User: What is the target, and where does the binder sit?

Target sequence: MNWLQHKGKCYYFSNNTKRSWSGSREDCAERDSQLLVIQDQEEKDFINSQTQRGHHWIGLRIPSPASSWTWVDGSPLNRKLFSMSSSTAGDQCMAVYMHSFDPDSCSNVYNWICQKEAGNM

Starting nanobody: QVQLVESGGGLVRTGGSLRLSCAASGSTSSIFFMKWYRQAPGLQREWIATIARDGSIFYASSVEGRFTGSRENEETVYLYLNNLEPEDTAVYYCEVKTEDGDRYYWGQGTQVTVSS

Predicted starting complex, target first:
């Protein structure tokens, strides 16, 4: 119902409830999952097709003022999906909206997306 | 309250370059990010780039490698359009989001026309 399977991953799209980024991460952990880590353009296109109605937190953030954008699983940014310029600006978290990546304050409340491997459904 | 003015559009030949600018004024200390969109006649608006507060820039795959964003300061961003093609013809808009909720502000747009 709330979990969609696509190409070996399962995705949970929150509904009706909005949380901060950290609250969203906790919800994913309670579901034996993690916030979404986008691996390639096909996955990004799939996610965009599912998020047309609002902002959704994903597993990308700047964890401290001296850091850069980091996936929650430690994966490096996919340079085909992101172009970085170095700078320090403090705590930021990433949401998706349609085709856009929208950084925001981690305290703002949005829907969110969890992921896990399809064998864990 | 934030006001936005886009500028730098114009007529250019295929393969040409332009620099667009977006200048914000008013209560700009609350700006969290600035984005570029474009809209061609009869099409839905298309996200082009987001300039985050830390200066990081996220691009749409359709313009990767050809367009480069930059931030001059908290109120002013640029979009460098290189190797322009007729398909890049559109009105280019900037948008800002402020820290105090879901307040979004839009400019009037600047026309870019690429001739063959």
């Amino acid at each position: 119902m709330n979990w969609l399977q696509h190409k070996g991953k399962c995705y949970y799209f929150s509904n009706n409830t909005k949380r901060s980024w950290s609250g969203s991460r906790e919800d994913c952990a309670e579901r034996d999952s993690q916030l979404l880590v986008i691996q390639d353009q096909e996955e990004k296109d799939f996610i965009n097709s599912q998020t047309q109605r609002g902002h959704h937190w994903i597993g990308l953030r700047i964890p401290s003022p001296a850091s850069s954008w980091t996936w929650v699983d430690g994966s490096p940014l996919n340079r085909k999906l992101f172009s970085m310029s170095s700078s320090t600006a403090g705590d930021q978290c990433m949401a998706v909206y349609m085709h856009s990546f929208d950084p925001d304050s981690c305290s703002n409340v949005y829907n969110w997306i969890c992921q896990k491997e399809a064998g864990n459904m | 309250q934030v006001q936005l003015v886009e500028s730098g559009g114009g007529l250019v030949r295929t393969g040409g370059s332009l620099r667009l600018s977006c200048a914000a004024s008013g209560s700009t200390s609350s700006i969290f990010f600035m984005k570029w969109y474009r809209q061609a006649p009869g099409l839905q608006r298309e996200w082009i780039a987001t300039i985050a507060r830390d200066g990081s820039i996220f691009y749409a795959s359709s313009v990767e490698g050809r367009f480069t964003g930059s931030r001059e300061n908290e109120e002013t961003v640029y979009l460098y359009l290189n190797n322009l093609e007729p398909e890049d013809t559109a009105v280019y808009y900037c948008e800002v989001k402020t820290e105090d909720g879901d307040r979004y502000y839009w400019g009037q747009g600047t026309q870019v026309t690429v001739s063959s």

Model: The target is killer cell lectin-like receptor subfamily F member 1 from Rhinatrema bivittatum, possibly a single domain. The site spans several strands and neighboring loops, with both hydrophobic and acidic side chains. Every structure and binding outcome here is computed, not measured. Numbering is sequential along each chain. The reference is the best design so far, initially the starting nanobody.

User: Would I regret ordering the binder substitutions Ser56 to Asn and Tyr59 to Leu?

Model: In CDR2, Ser56 hydrogen-bonds to the target's Ser85 backbone, and Tyr59 rests against its Ser83. You probably would: predicted binding is far worse. No reliable pose emerges to show why.

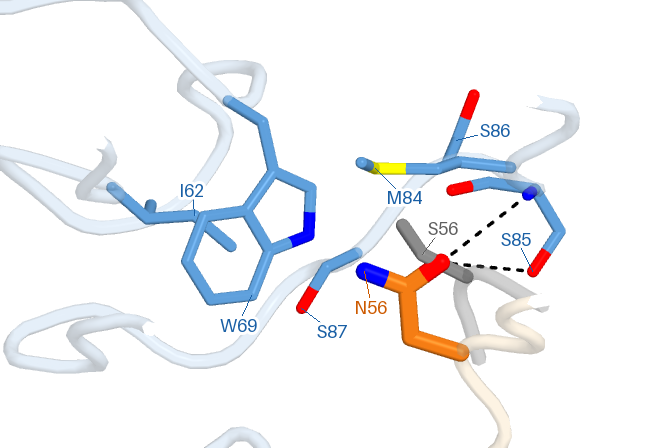
Ser56 to Asn near target Trp69 and Ser85, with the old side chain gray, the new one orange and target residues blue. Each close-up shows one of several predicted models, with close polar atoms joined by dashes; the text follows the consensus of the predictions, so the two can differ.

User: Would Phe32 to Arg with Ser56 to Gln be predicted to bind less well than the reference?

Model: Phe32, in CDR1, touches target Pro103, Asp104 and Ser105; Ser56 bonds to target Ser85. No, it is predicted to bind better and becomes the reference. The pose shifts: Arg32 forms a salt bridge with target Asp104, which binder Lys97 releases, and Gln56 hydrogen-bonds to target Trp69 and Gln92. Charge pairing and longer reach may both help.

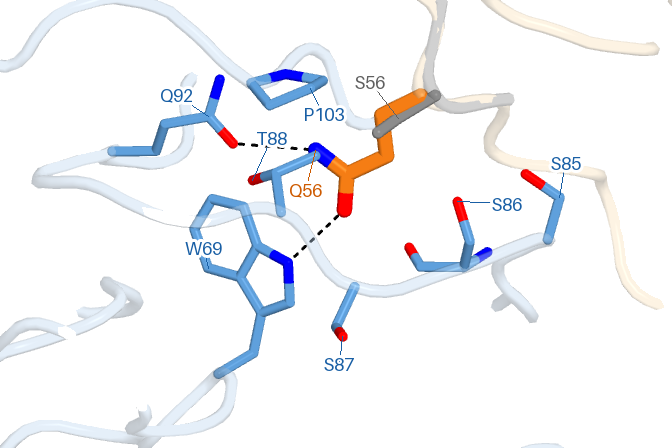
Ser56 to Gln near target Trp69 and Gln92, with the old binder overlaid on the new pose.

User: Determine whether predicted binding rises after Phe58 to Val and Lys97 to Arg.

Model: Phe58 contacts target Trp69, Phe82, Met84, Met94 and Pro103; Lys97, in CDR3, touches target His55. Yes, predicted binding rises, and both substitutions carry forward. Val58 retains target Phe82, Met84 and Pro103, while Arg97 hydrogen-bonds to target His55 despite the target's positive Lys18 nearby. Valine may leave room for Gln56, which now reaches target Pro103.

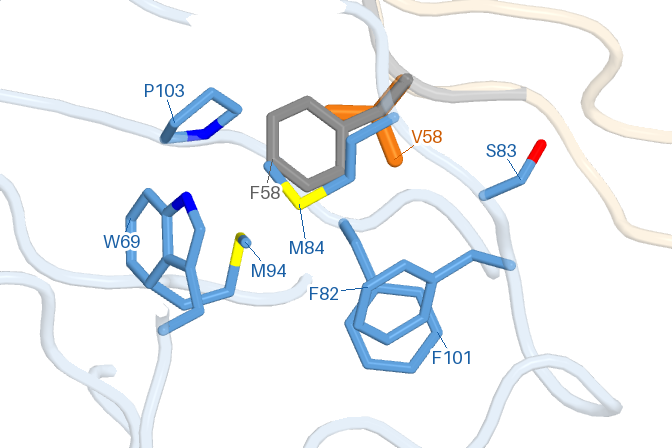
Phe58 to Val beside target Phe82, Met84 and Pro103.

User: Which is predicted to bind more tightly, the reference or Arg32 to Phe with Gly55 to Ser?

Model: Arg32 pairs with target Asp104, and Gly55 grazes target Ser85. The reference wins, by a large predicted margin. The variant has no dependable pose; losing the salt bridge is a plausible cause.

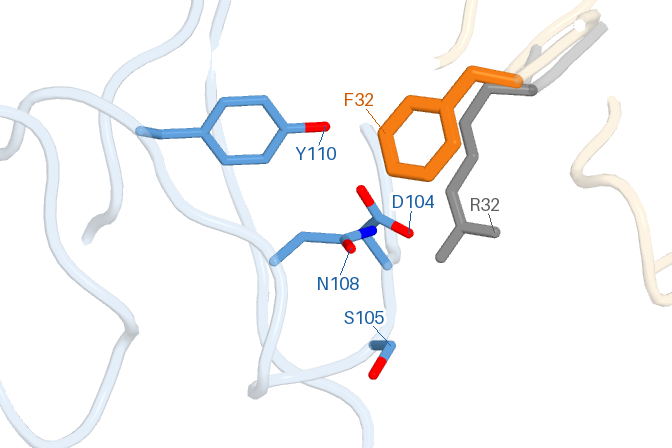
Arg32 to Phe near target Asp104, overlaid on the earlier pose.

User: Briefly: Lys35 to Arg plus Ile57 to Thr, and predicted binding?

Model: Lys35 bonds to target Ser100 and pairs with its Asp102; Ile57's backbone bonds to target Ser85. The pair greatly impairs predicted binding, leaving no convincing pose. Arginine keeps the charge but perhaps fits poorly, though Thr57 could also be responsible.

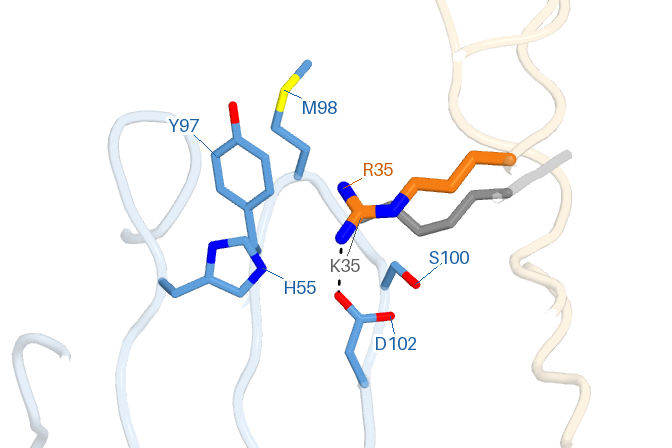
Lys35 to Arg near target Ser100 and Asp102.

User: Is Gln56 to Asn with Ile57 to Asn something I'd regret ordering?

Model: Gln56 hydrogen-bonds to target Trp69, Ser87 and Gln92, and Ile57 to target Ser85. Probably; modelled binding gets worse. Asn56 keeps the bond to target Ser87 but loses the others, likely because it is shorter. Asn57 retains only the backbone-to-backbone link.

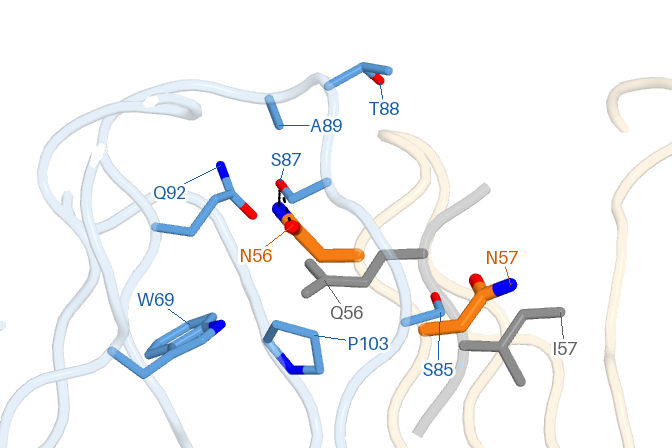
Gln56 to Asn and Ile57 to Asn near target Trp69, Ser85 and Ser87.

User: Would Arg32 to Phe with Val58 to Asn be expected to bind less well?

Model: Arg32 pairs with target Asp104; Val58 sits on target Phe82, Met84 and Pro103. Yes, far less well in the prediction, with no trustworthy pose. Removing a charge pair and putting an amide on a hydrophobic patch could each hurt.

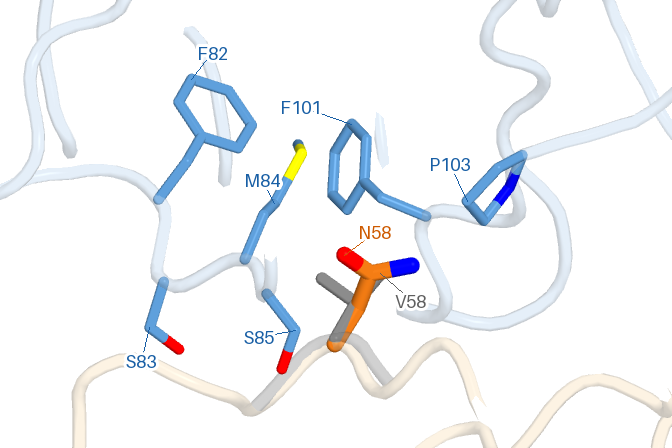
Val58 to Asn beside target Phe82, Met84 and Pro103.

User: Does computed binding rise after Thr50 to Asp and Ile57 to Ala?

Model: Thr50 hydrogen-bonds to target Asp102, and Ile57's backbone to target Ser85. No, predicted binding falls sharply. The pose is uncertain, but Asp50 might repel that target aspartate.

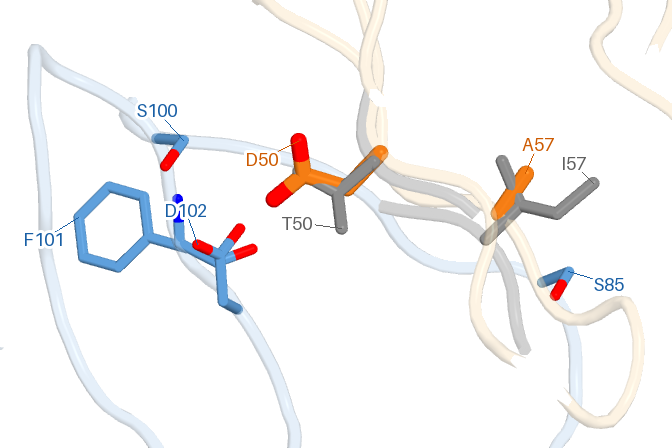
Thr50 to Asp and Ile57 to Ala near target Asp102 and Ser85, overlaid on the earlier pose.

User: Compare Gln56 to Thr plus Val58 to Phe with the reference: which is predicted to bind more tightly?

Model: Gln56 bonds to target Trp69, Ser87 and Gln92; Val58 covers the hydrophobic patch. The reference is predicted to be far tighter. Thr56 loses those bonds and just rests on target Pro103, while Phe58 gains target Trp69 and Met94 but loses Phe82. Extra bulk apparently cannot replace glutamine's bonds.

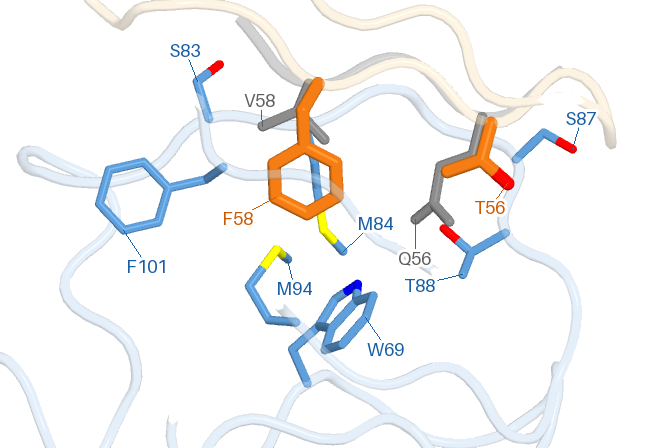
Val58 to Phe and Gln56 to Thr near target Trp69, Met84 and Met94.

User: Briefly: Gly55 to Ser plus Tyr59 to Glu, and modelled binding?

Model: Gly55 skims target Ser85, and Tyr59 pairs backbone to backbone with target Ser83. Essentially no predicted effect, so the reference stays. Both contacts persist, probably because they depend little on side chains. This points to Arg32 to Phe as the likelier problem in the earlier Ser55 trial.

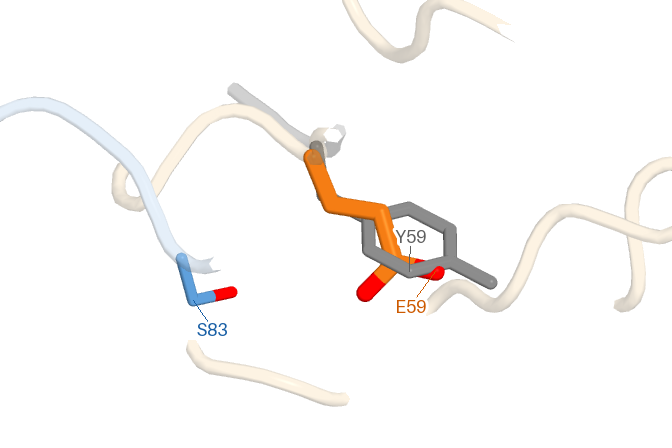
Tyr59 to Glu beside target Ser83.

User: Would I regret ordering Thr50 to Ile with Asp54 to Gly?

Model: Thr50 bonds to target Asp102; Asp54 bonds to target Gln92 and touches its Ala89. Probably; computed binding is much worse, without a settled pose. Isoleucine lacks threonine's hydroxyl and glycine may loosen the loop, but this trial cannot separate them.

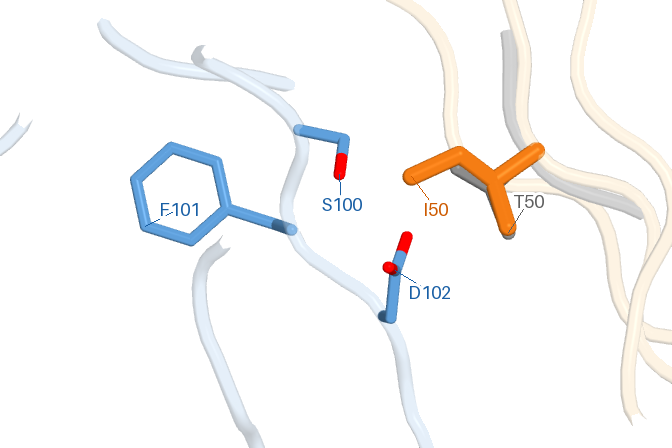
Thr50 to Ile near target Asp102, overlaid on the earlier pose.

User: Would Arg32 to His with Gln56 to Thr be expected to bind less well?

Model: Arg32 pairs with target Asp104; Gln56 bonds to target Trp69, Ser87 and Gln92. Yes, weaker binding is predicted. His32 offers a hydrogen bond in place of the salt bridge, and Thr56 makes only glancing contact. Charge and reach again seem to matter.

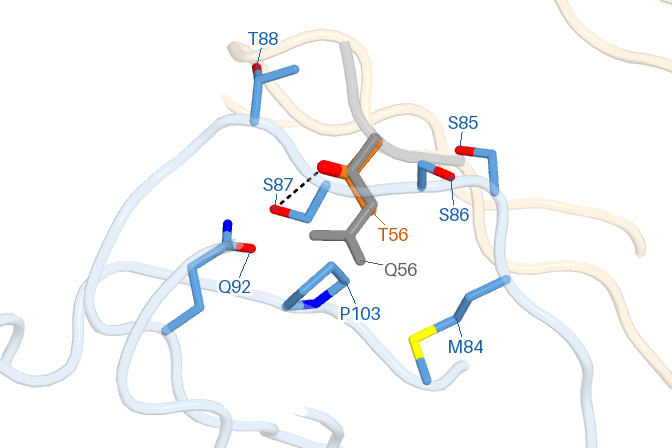
Gln56 to Thr near target Ser87, Gln92 and Pro103.

User: Determine whether modelled binding rises after Arg32 to Tyr and Tyr104 to Pro.

Model: Arg32 pairs with target Asp104; binder Tyr104 bonds to target His55 and touches target Tyr97. No, predicted binding falls steeply, with no reliable pose. Lost charge, lost aromatic contact or proline distorting CDR3 could explain it.

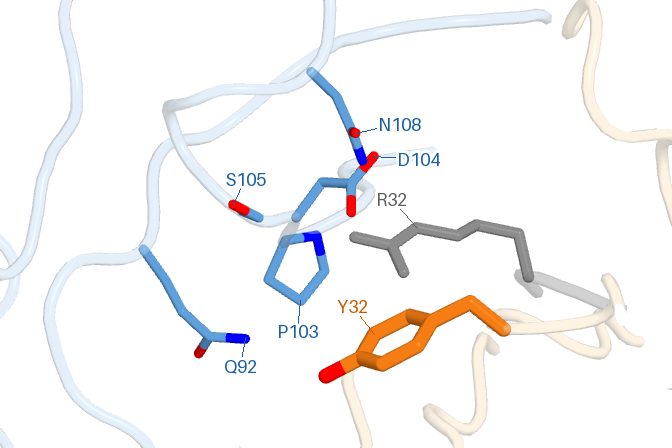
Arg32 to Tyr near target Asp104, overlaid on the earlier pose.

User: Which is expected to bind more tightly, the reference or Val58 to Ile with Arg97 to His?

Model: Val58 covers the hydrophobic patch; Arg97 bonds to target His55 near target Lys18. Neither; the predictions look equivalent, and the reference stays. Ile58 keeps valine's partners. His97 loses both the hydrogen bond and the like-charge encounter, which may cancel out.

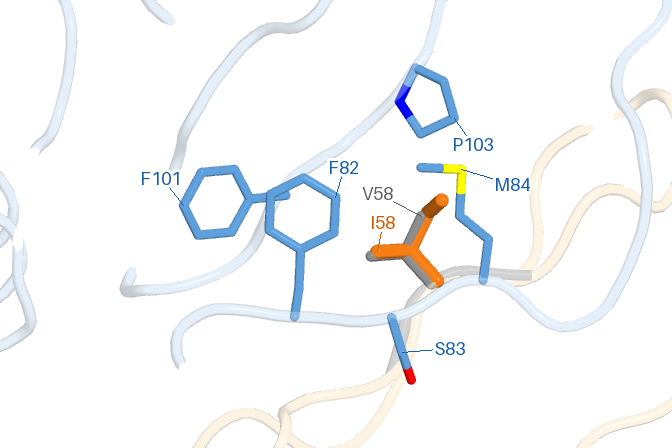
Val58 to Ile beside target Phe82, Met84 and Pro103.

User: Briefly: Arg32 to His plus Val58 to Trp, and computed binding?

Model: Arg32 holds target Asp104, and Val58 the hydrophobic patch. The change severely impairs predicted binding, and placement becomes uncertain. Tryptophan may be too large, compounding the loss of charge.

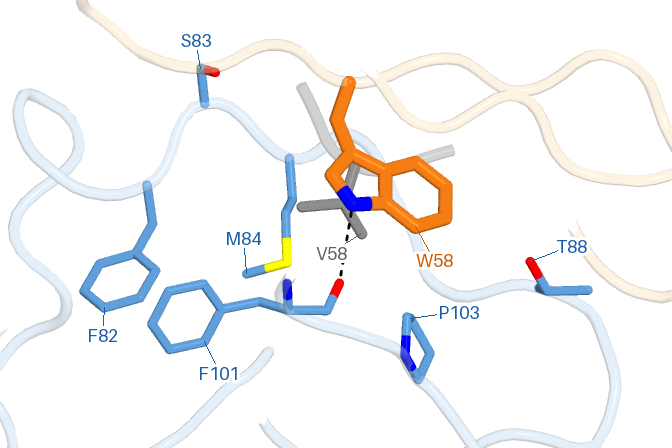
Val58 to Trp near target Phe82, Met84 and Pro103.

User: Is Asp54 to Leu with Arg97 to Tyr an order I'd regret?

Model: Asp54 contacts target Ala89 and Gln92; Arg97 bonds to target His55 near target Lys18. No, it improves predicted binding and becomes the reference. Leu54 lies against target Gln92 and Ser105, and binder Tyr97 against target His55 and Tyr110. Thr50 also regains a bond to the target's Phe101 backbone. Added packing without charge repulsion may explain the gain.

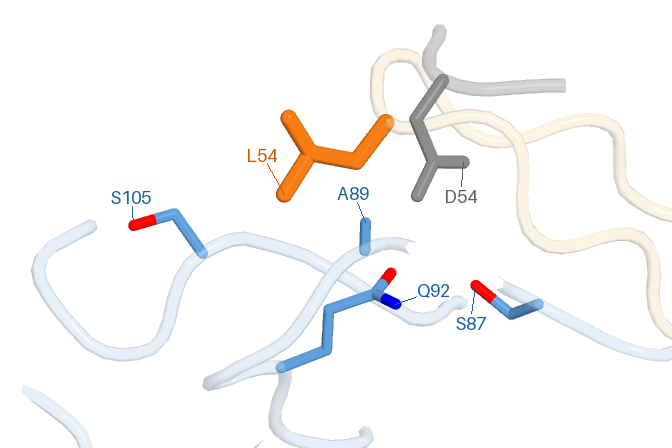
Asp54 to Leu near target Gln92 and Ser105.

User: Would Thr50 to Ser with Ile57 to Leu be predicted to bind less well?

Model: Thr50 bonds to target Asp102 and the Phe101 backbone; Ile57 bonds to target Ser85. Yes, it is expected to bind less well. Leu57 keeps its backbone bonds, but Ser50 retains only the bond to target Asp102, and binder Phe33 and Ala52 leave target Pro103. Threonine's methyl group may help seat this region.

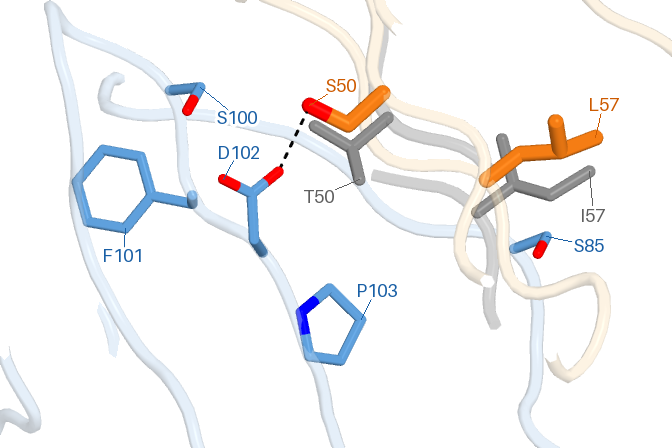
Thr50 to Ser and Ile57 to Leu near target Ser85, Phe101 and Asp102.

User: Which design is best overall?

Model: The one carrying Arg32, Leu54, Gln56, Val58 and Tyr97. It is predicted to bind far better than the start, with a confidently modelled interface.

Final sequence: QVQLVESGGGLVRTGGSLRLSCAASGSTSSIRFMKWYRQAPGLQREWIATIARLGQIVYASSVEGRFTGSRENEETVYLYLNNLEPEDTAVYYCEVYTEDGDRYYWGQGTQVTVSS

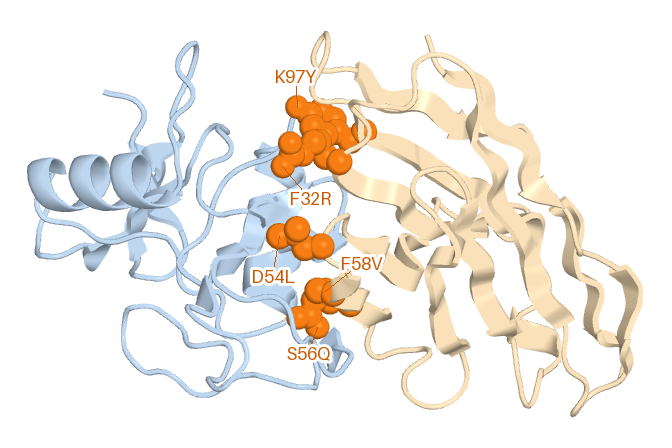
The final complex, with the target pale blue, the binder pale orange and side chains that differ from the start as orange spheres.

User: What does this target want from a binder?

Model: The predictions favor positive side chains facing its acids: binder Arg32 at target Asp104, and binder Lys35, alongside Thr50's hydroxyl, at target Asp102. They favor a long polar Gln56 reaching target Trp69, and valine or isoleucine at 58 on target Phe82, Met84 and Pro103. Binder Tyr97 and Tyr104 supply rings against target His55, Leu54 adds packing, and positions 57 and 59 bond through their backbones to target Ser85 and Ser83.

The predictions disfavor neutral residues at 32, shorter ones at 56, aromatic or polar ones at 58, and replacing Thr50. Every trial altering Ile57 also fares worse. Because the substitutions come in pairs, each single-position preference remains an inference.